A phenylalanine at the end of a helix is the most distinctive residue of this site on the target, an HTH arsR-type domain-containing protein. Around its ring lies a largely nonpolar surface, which a 75-residue minibinder covers with its first two helices. Every structure described here is computed, and every gain, loss or lack of change is likewise an estimate, not a measurement.

The target sequence is: MSAIGIPTSEFTRQAGEATRLLKVMANECRLLVLCYLAEAGELSVGELIDRVGLSQSALSQHLAKLREEGIVATRKDAQCVFYRVCDPKAEQVLVLLHQIFCPELGNTSARELESGENA

The starting binder is: SALDELIELFAQAFRWAIRQAKRRGKLTREVARRIFRRAMRAFRRILRRIVPDRRRRRRLRRRLRRRLRRILAAQ

Backbone model:
């Protein structure tokens, strides 16, 4: 049992899962993609290319990694593939980062900025 | 480690926030300082919950602070 009453094996598993998630998200390109997806809800590959400024091949590699890790999901509509964030823990991290780092942009706007020191 | 990845996540999110403010024509020294302080405060709060050793918390905060300053200097 850990000091906080969680079995040691469960604590180790939870820490490992958090490390994996943070490692995948803590990449400049992947975080940018995730931020755009979180803001829009859903974007096609073409829309992501326009926003992110990556080559199609580079973007595809990052999207594949995000999909493989279960962070994003796809939806096909005719000839288009749309991506959205689907991992609840990733969504929580993105919300937290947005609250910390988007004072003038907020959702979003002013309320979190005014109380940001208490967040 | 999770703490190393957390520092990198905060750094990448900070870069994104500075870039967005710049893109919107709203980046000033005051705005950058506010985002910087908010990031450091949030990081300190997280560390207090999960890192018991005060010396280690101080080292981790210094690492993030240096990284964020480098990002600002590149602007």
């Amino acid at each position: 049992m850990s000091a906080i009453g969680i079995p040691t094996s469960e604590f180790t598993r939870q820490a490992g899962e958090a490390t994996r998630l943070l490692k995948v998200m803590a990449n400049e390109c992947r975080l940018l993609v995730l931020c755009y997806l979180a803001e829009a809800g859903e974007l096609s590959v073409g829309e992501l290319i326009d926003r992110v400024g990556l080559s199609q091949s580079a973007l595809s590699q990052h999207l594949a990694k995000l999909r493989e890790e279960g962070i994003v999901a796809t939806r096909k509509d005719a000839q288009c593939v749309f991506y959205r964030v689907c991992d609840p823990k990733a969504e929580q991290v993105l919300v937290l980062l947005h609250q910390i780092f988007c004072p003038e942009l907020g959702n979003t706007s002013a309320r979190e900025l005014e109380s940001g020191e208490n967040a | 480690s999770a703490l190393d990845e957390l520092i990198e996540l905060f750094a990448q999110a900070f870069r994104w926030a500075i870039r967005q403010a710049k893109r919107r024509g709203k980046l000033t020294r005051e705005v950058a300082r506010r985002i910087f302080r908010r990031a450091m405060r949030a990081f300190r709060r997280i560390l207090r919950r999960i890192v018991p050793d005060r010396r280690r918390r101080r080292r981790l905060r210094r690492r993030l602070r240096r990284r964020l300053r480098r990002i600002l200097a590149a602007q």

That phenylalanine, target Phe101, is initially surrounded by Ala13, Phe14 and Ala17 of the binder's first helix and Ile35 and Ala39 of its second. Each step mutates the binder and is judged against the best design so far.

The first step, A13M, is predicted to be neutral and is not kept. Methionine retains the alanine's contacts with target Leu97 and Phe101 and extends to Leu31 and Cys35, but the added reach brings no advantage.

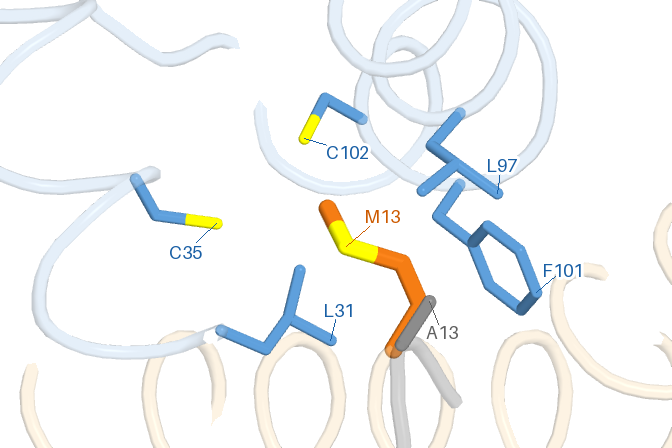
A13M is shown with the old side chain in gray, the new one in orange, and target Leu31, Cys35, Leu97, Phe101 and Cys102 in blue. Throughout, dashed lines are the polar contacts of just the one model drawn; some don't hold up in repeat predictions, and the text doesn't count them.

Farther along the first helix, A21L gives a predicted gain and is carried forward. Alanine has no stable contact with the target, whereas leucine rests against Leu105 in a target loop, which binder Trp16 now also touches. Covering this nonpolar side chain plausibly accounts for the benefit.

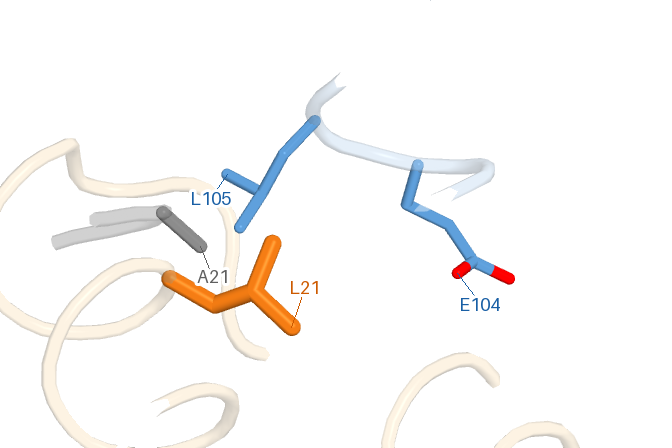
A21L is shown with target Glu104 and Leu105.

F10Y, in the same helix, scores level with the best design so far and is set aside. Either ring lies against target Leu97, Ile100 and Phe101, so the added hydroxyl seems tolerated, although binder Ala13 loses contact with Leu97.

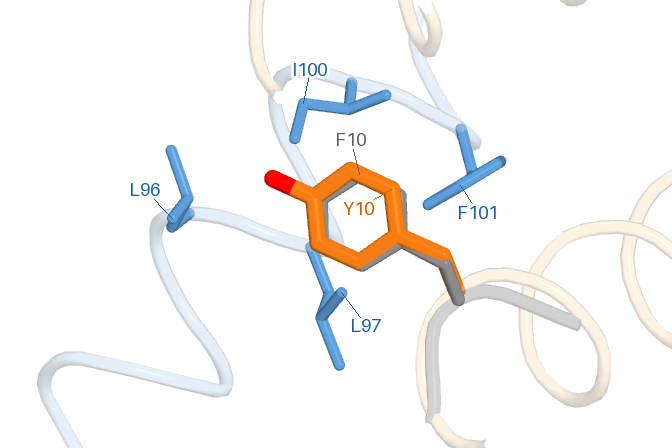
F10Y is shown with target Leu96, Leu97, Ile100 and Phe101.

A13L is predicted to be strongly deleterious and is discarded. Alanine fits against target Leu97 and Phe101, but the leucine variant cannot be placed reliably on the target. Since methionine is tolerated, the difficulty may be leucine's branched shape, which adapts less readily to a tight space.

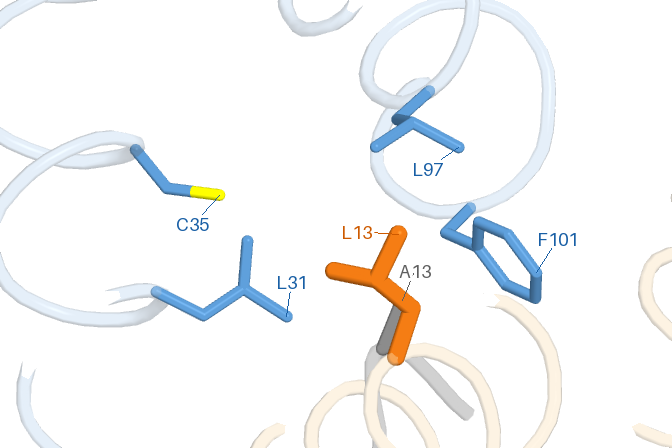
A13L is shown with target Leu31, Cys35, Leu97 and Phe101.

One helical turn along, A17L produces a large predicted loss and is rejected. Leucine keeps the alanine's contact with target Phe101 and adds Glu104 and Leu105, but binder Ala13, Trp16 and Val31 lose hold of target Leu97, Cys102 and Glu104, respectively. The extra bulk appears to displace its neighbours.

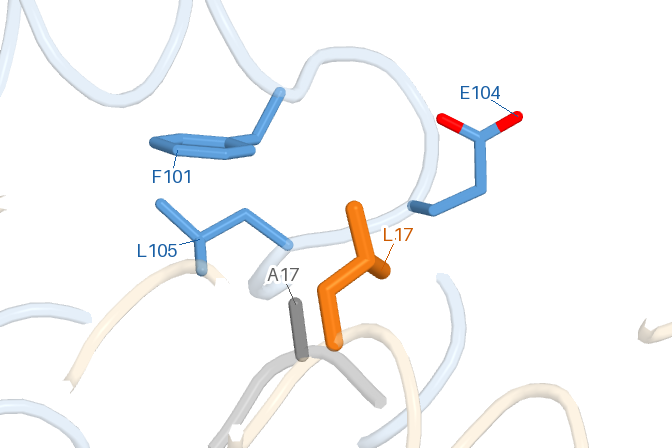
A17L is shown with target Phe101, Glu104 and Leu105.

In the second helix, R38K scores below the best design so far, so arginine stays. Lysine preserves the salt bridge to target Glu104 and the packing against Ile100, but lacks the hydrogen bond to the Ile100 backbone and the contact with Pro103. Charge alone seems a poor substitute for arginine's broad, hydrogen-bonding guanidinium group.

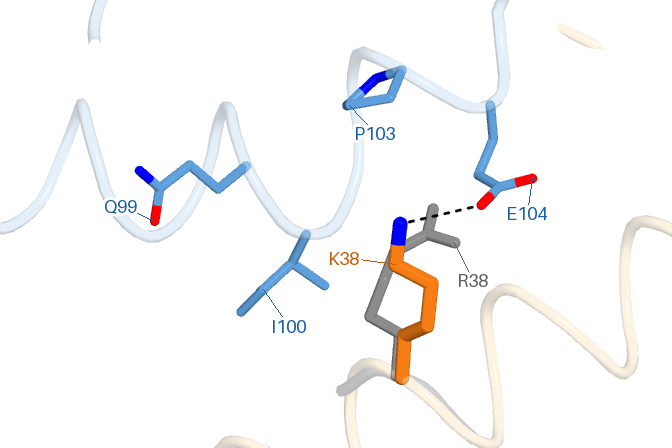
R38K is shown with target Gln99, Ile100, Pro103 and Glu104.

A17S is predicted to be beneficial and joins A21L. Serine sits against target Phe101 as alanine does, and also hydrogen-bonds to its backbone. Binder Arg38 gains a bond to the backbone of target Gln99, while binder Ala13, Trp16 and Gln20 give up some packing. A small hydroxyl probably suits this helix end, where backbone groups are exposed but room for a leucine seems lacking.

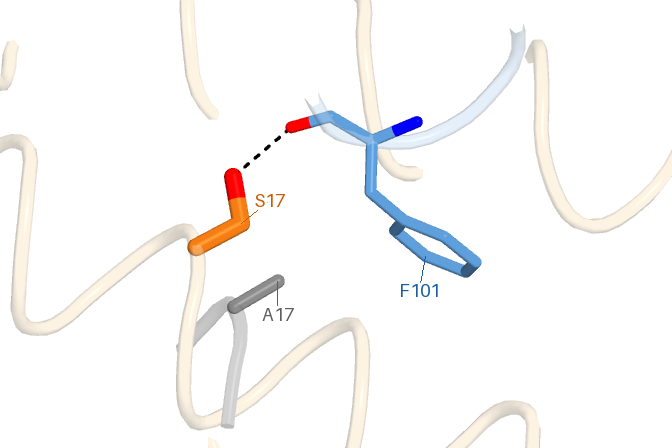
A17S is shown with target Phe101.

L9P scores far below the best design so far and is dropped. Leucine spans target Met25, Ala26, Leu31 and Leu97, whereas proline yields no dependable model of the complex. It probably both removes a hydrophobic anchor and distorts the first helix, having no amide hydrogen to donate.

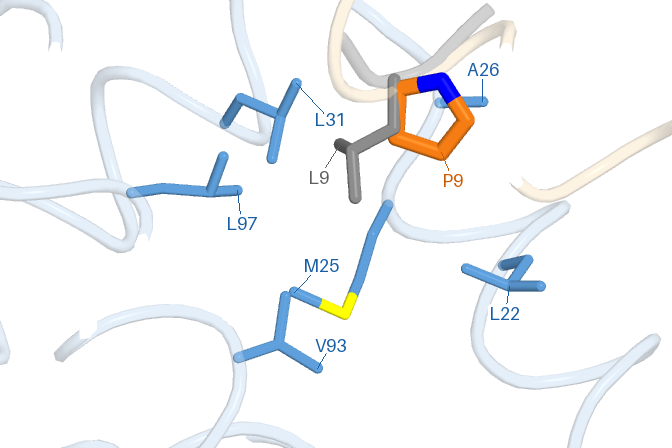
L9P is shown with target Leu22, Met25, Ala26, Leu31, Val93 and Leu97.

At the adjacent position, E8D is predicted to be neutral and is not retained. Glutamate leans on target Ala26, which the shorter aspartate only grazes, suggesting that this contact contributes little.

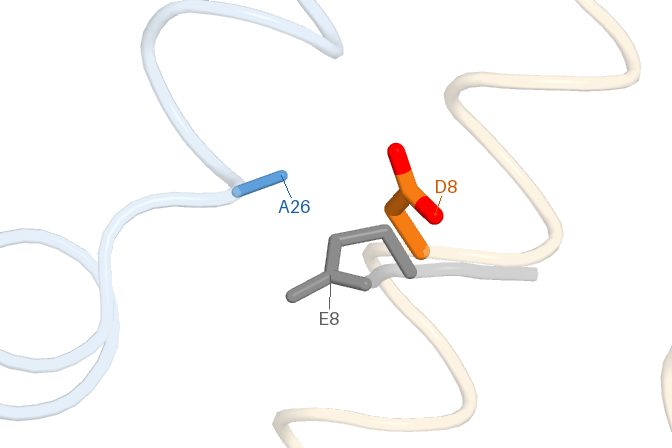
E8D is shown with target Ala26.

F10W brings neither a predicted gain nor a loss, and phenylalanine remains. Tryptophan covers the same target residues, Leu97, Ile100 and Phe101. Taken with the tyrosine result, this suggests that the patch accepts various aromatic rings without rewarding extra size.

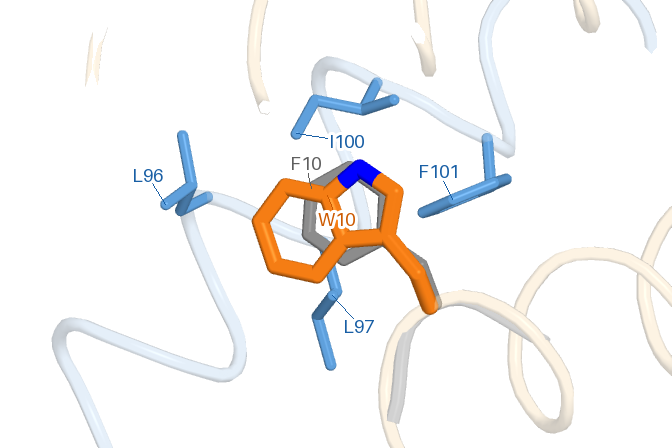
F10W is shown with target Leu96, Leu97, Ile100 and Phe101.

R45E, a charge reversal in the second helix, is predicted to be neutral and is left behind. Neither side chain engages the target consistently, which may explain the indifference. The bond from binder Arg38 to the backbone of target Gln99 disappears at no evident cost.

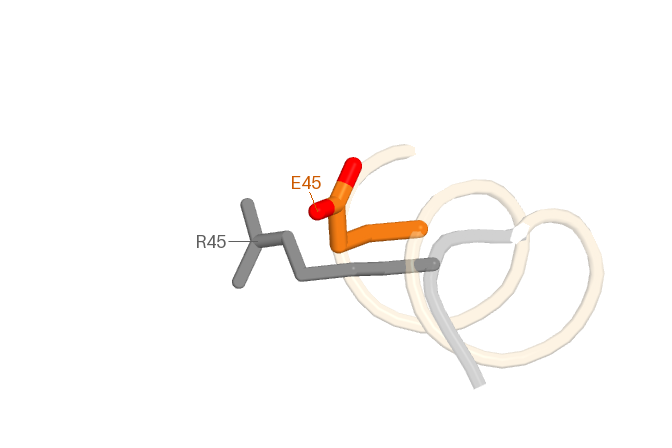
R45E is shown with no target residue near enough to draw.

K22E, a charge reversal in the first helix, scores on a par with the best design so far and is not adopted. Lysine and glutamate both lack a lasting partner on the target, and the other contacts are unchanged.

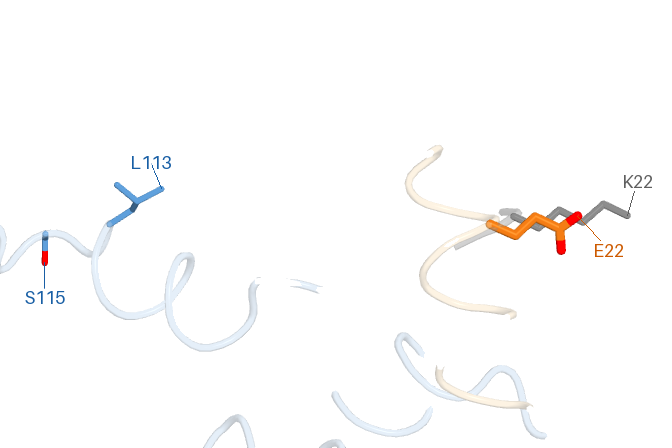
K22E is shown with target Leu113 and Ser115.

W16I, in the same helix, produces a large predicted gain and is kept alongside A21L and A17S. Tryptophan at this stage touches only target Leu32, whereas isoleucine meets Glu28, Leu31 and Leu32. Binder Gln12 also gains contacts with target Ala26 and Glu28, and binder Ala13 recovers target Leu97. The more compact side chain may let the whole helix settle better into the site.

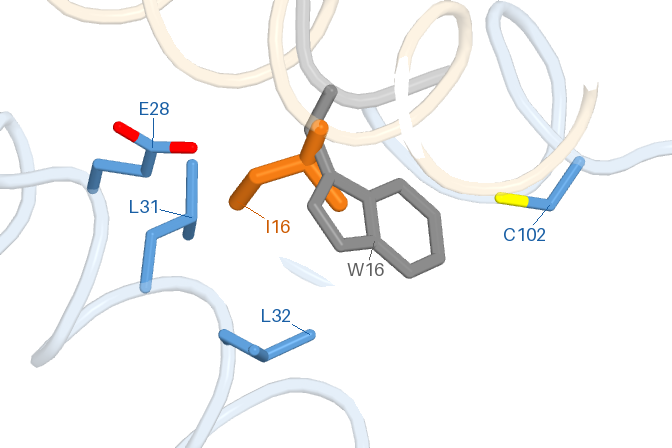
W16I is shown with target Glu28, Leu31, Leu32 and Cys102.

I35V, in the second helix, is predicted to be neutral and is not carried forward. Valine keeps the isoleucine's contact with target Phe101 and adds Glu104, while binder Phe10 loses target Leu97. These changes may roughly cancel.

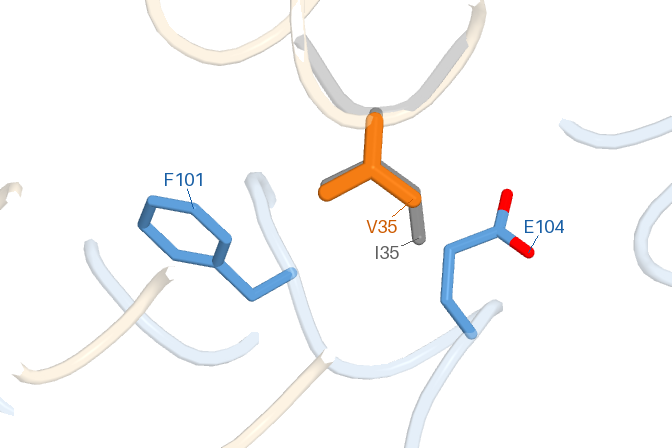
I35V is shown with target Phe101 and Glu104, the old binder being laid onto the new pose.

A13W brings a large predicted loss, and alanine is retained. Tryptophan adds target Leu31 and Cys35 to the alanine's contacts and hydrogen-bonds to the Leu97 backbone. However, binder Ser17 loses its bond to target Phe101, and binder Gln12 and Arg15 part from target Ala26 and Glu28, respectively. The rigid ring, like branched leucine, may crowd a space to which flexible methionine can adapt.

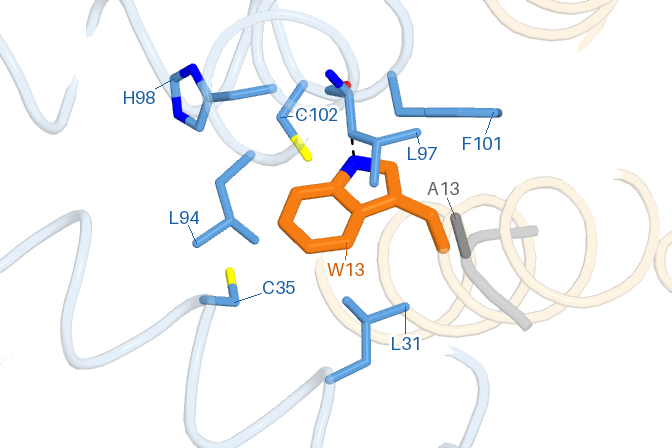
A13W is shown with target Leu31, Cys35, Leu94, Leu97, His98, Phe101 and Cys102.

R19K, in the first helix, scores about the same as the best design so far and is not kept. Both residues form a salt bridge with target Glu28, so positive charge seems sufficient here, in contrast to binder position 38.

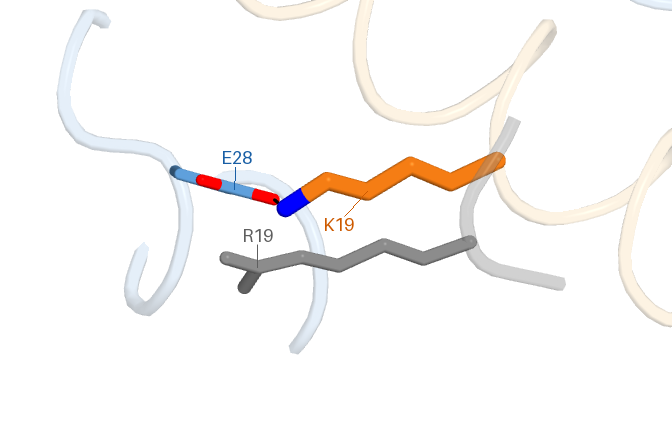
R19K is shown with target Glu28.

Q12S is predicted to be neutral, and glutamine stays. Glutamine lies along target Ala26, Asn27 and Glu28, which serine merely brushes. Compensation may come from a new salt bridge between binder Arg15 and target Glu28, and a hydrogen bond from binder Arg38 to the backbone of target Cys102.

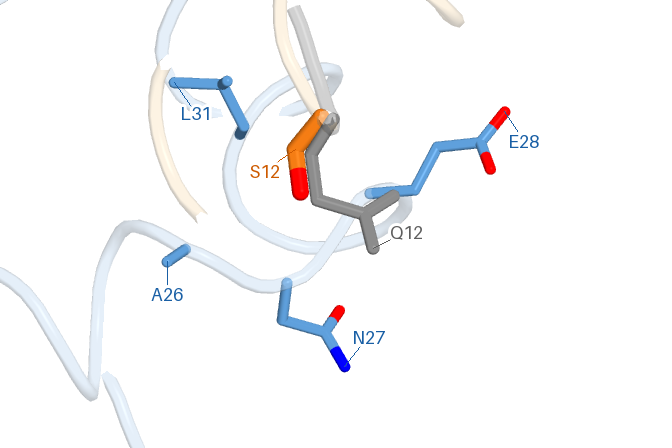
Q12S is shown with target Ala26, Asn27, Glu28 and Leu31.

The best design overall carries W16I, A17S and A21L. It scores far above the starting binder, and its interface is predicted with confidence.

Its sequence is: SALDELIELFAQAFRISIRQLKRRGKLTREVARRIFRRAMRAFRRILRRIVPDRRRRRRLRRRLRRRLRRILAAQ

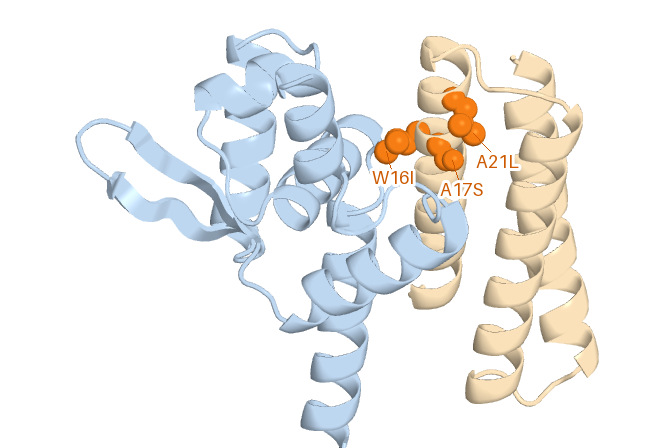
The final complex is shown with the target in pale blue, the binder in pale orange, and the side chains changed by W16I, A17S and A21L as orange spheres.

For this target, the predictions favor a closely fitted nonpolar core. Binder Leu9 spans target Met25, Ala26, Leu31 and Leu97, an aromatic residue at binder position 10 covers target Leu97, Ile100 and Phe101, and isoleucine at position 16 suits target Leu31 and Leu32 much better than tryptophan does. Binder Phe14, Ala39 and Ala42, all untested, complete the cover of target Ile100 and Phe101, along with isoleucine or valine at position 35. Leucine is also favored at binder position 21, although its contact with target Leu105 is not a steady feature of the final model.

Beside target Phe101, the predictions favor small binder residues: alanine at position 13, where methionine adds no benefit, and serine at 17. Binder Ser17 and Arg38 hydrogen-bond to the backbone at the end of the target helix, while either arginine or lysine at position 19 pairs with target Glu28. Binder positions 8, 12, 22 and 45 tolerate the mutations tried. The changes to avoid are proline at 9, leucine or tryptophan at 13, leucine at 17 and lysine at 38. More generally, a larger side chain is not expected to help when its new contacts come at the expense of its neighbours' fit.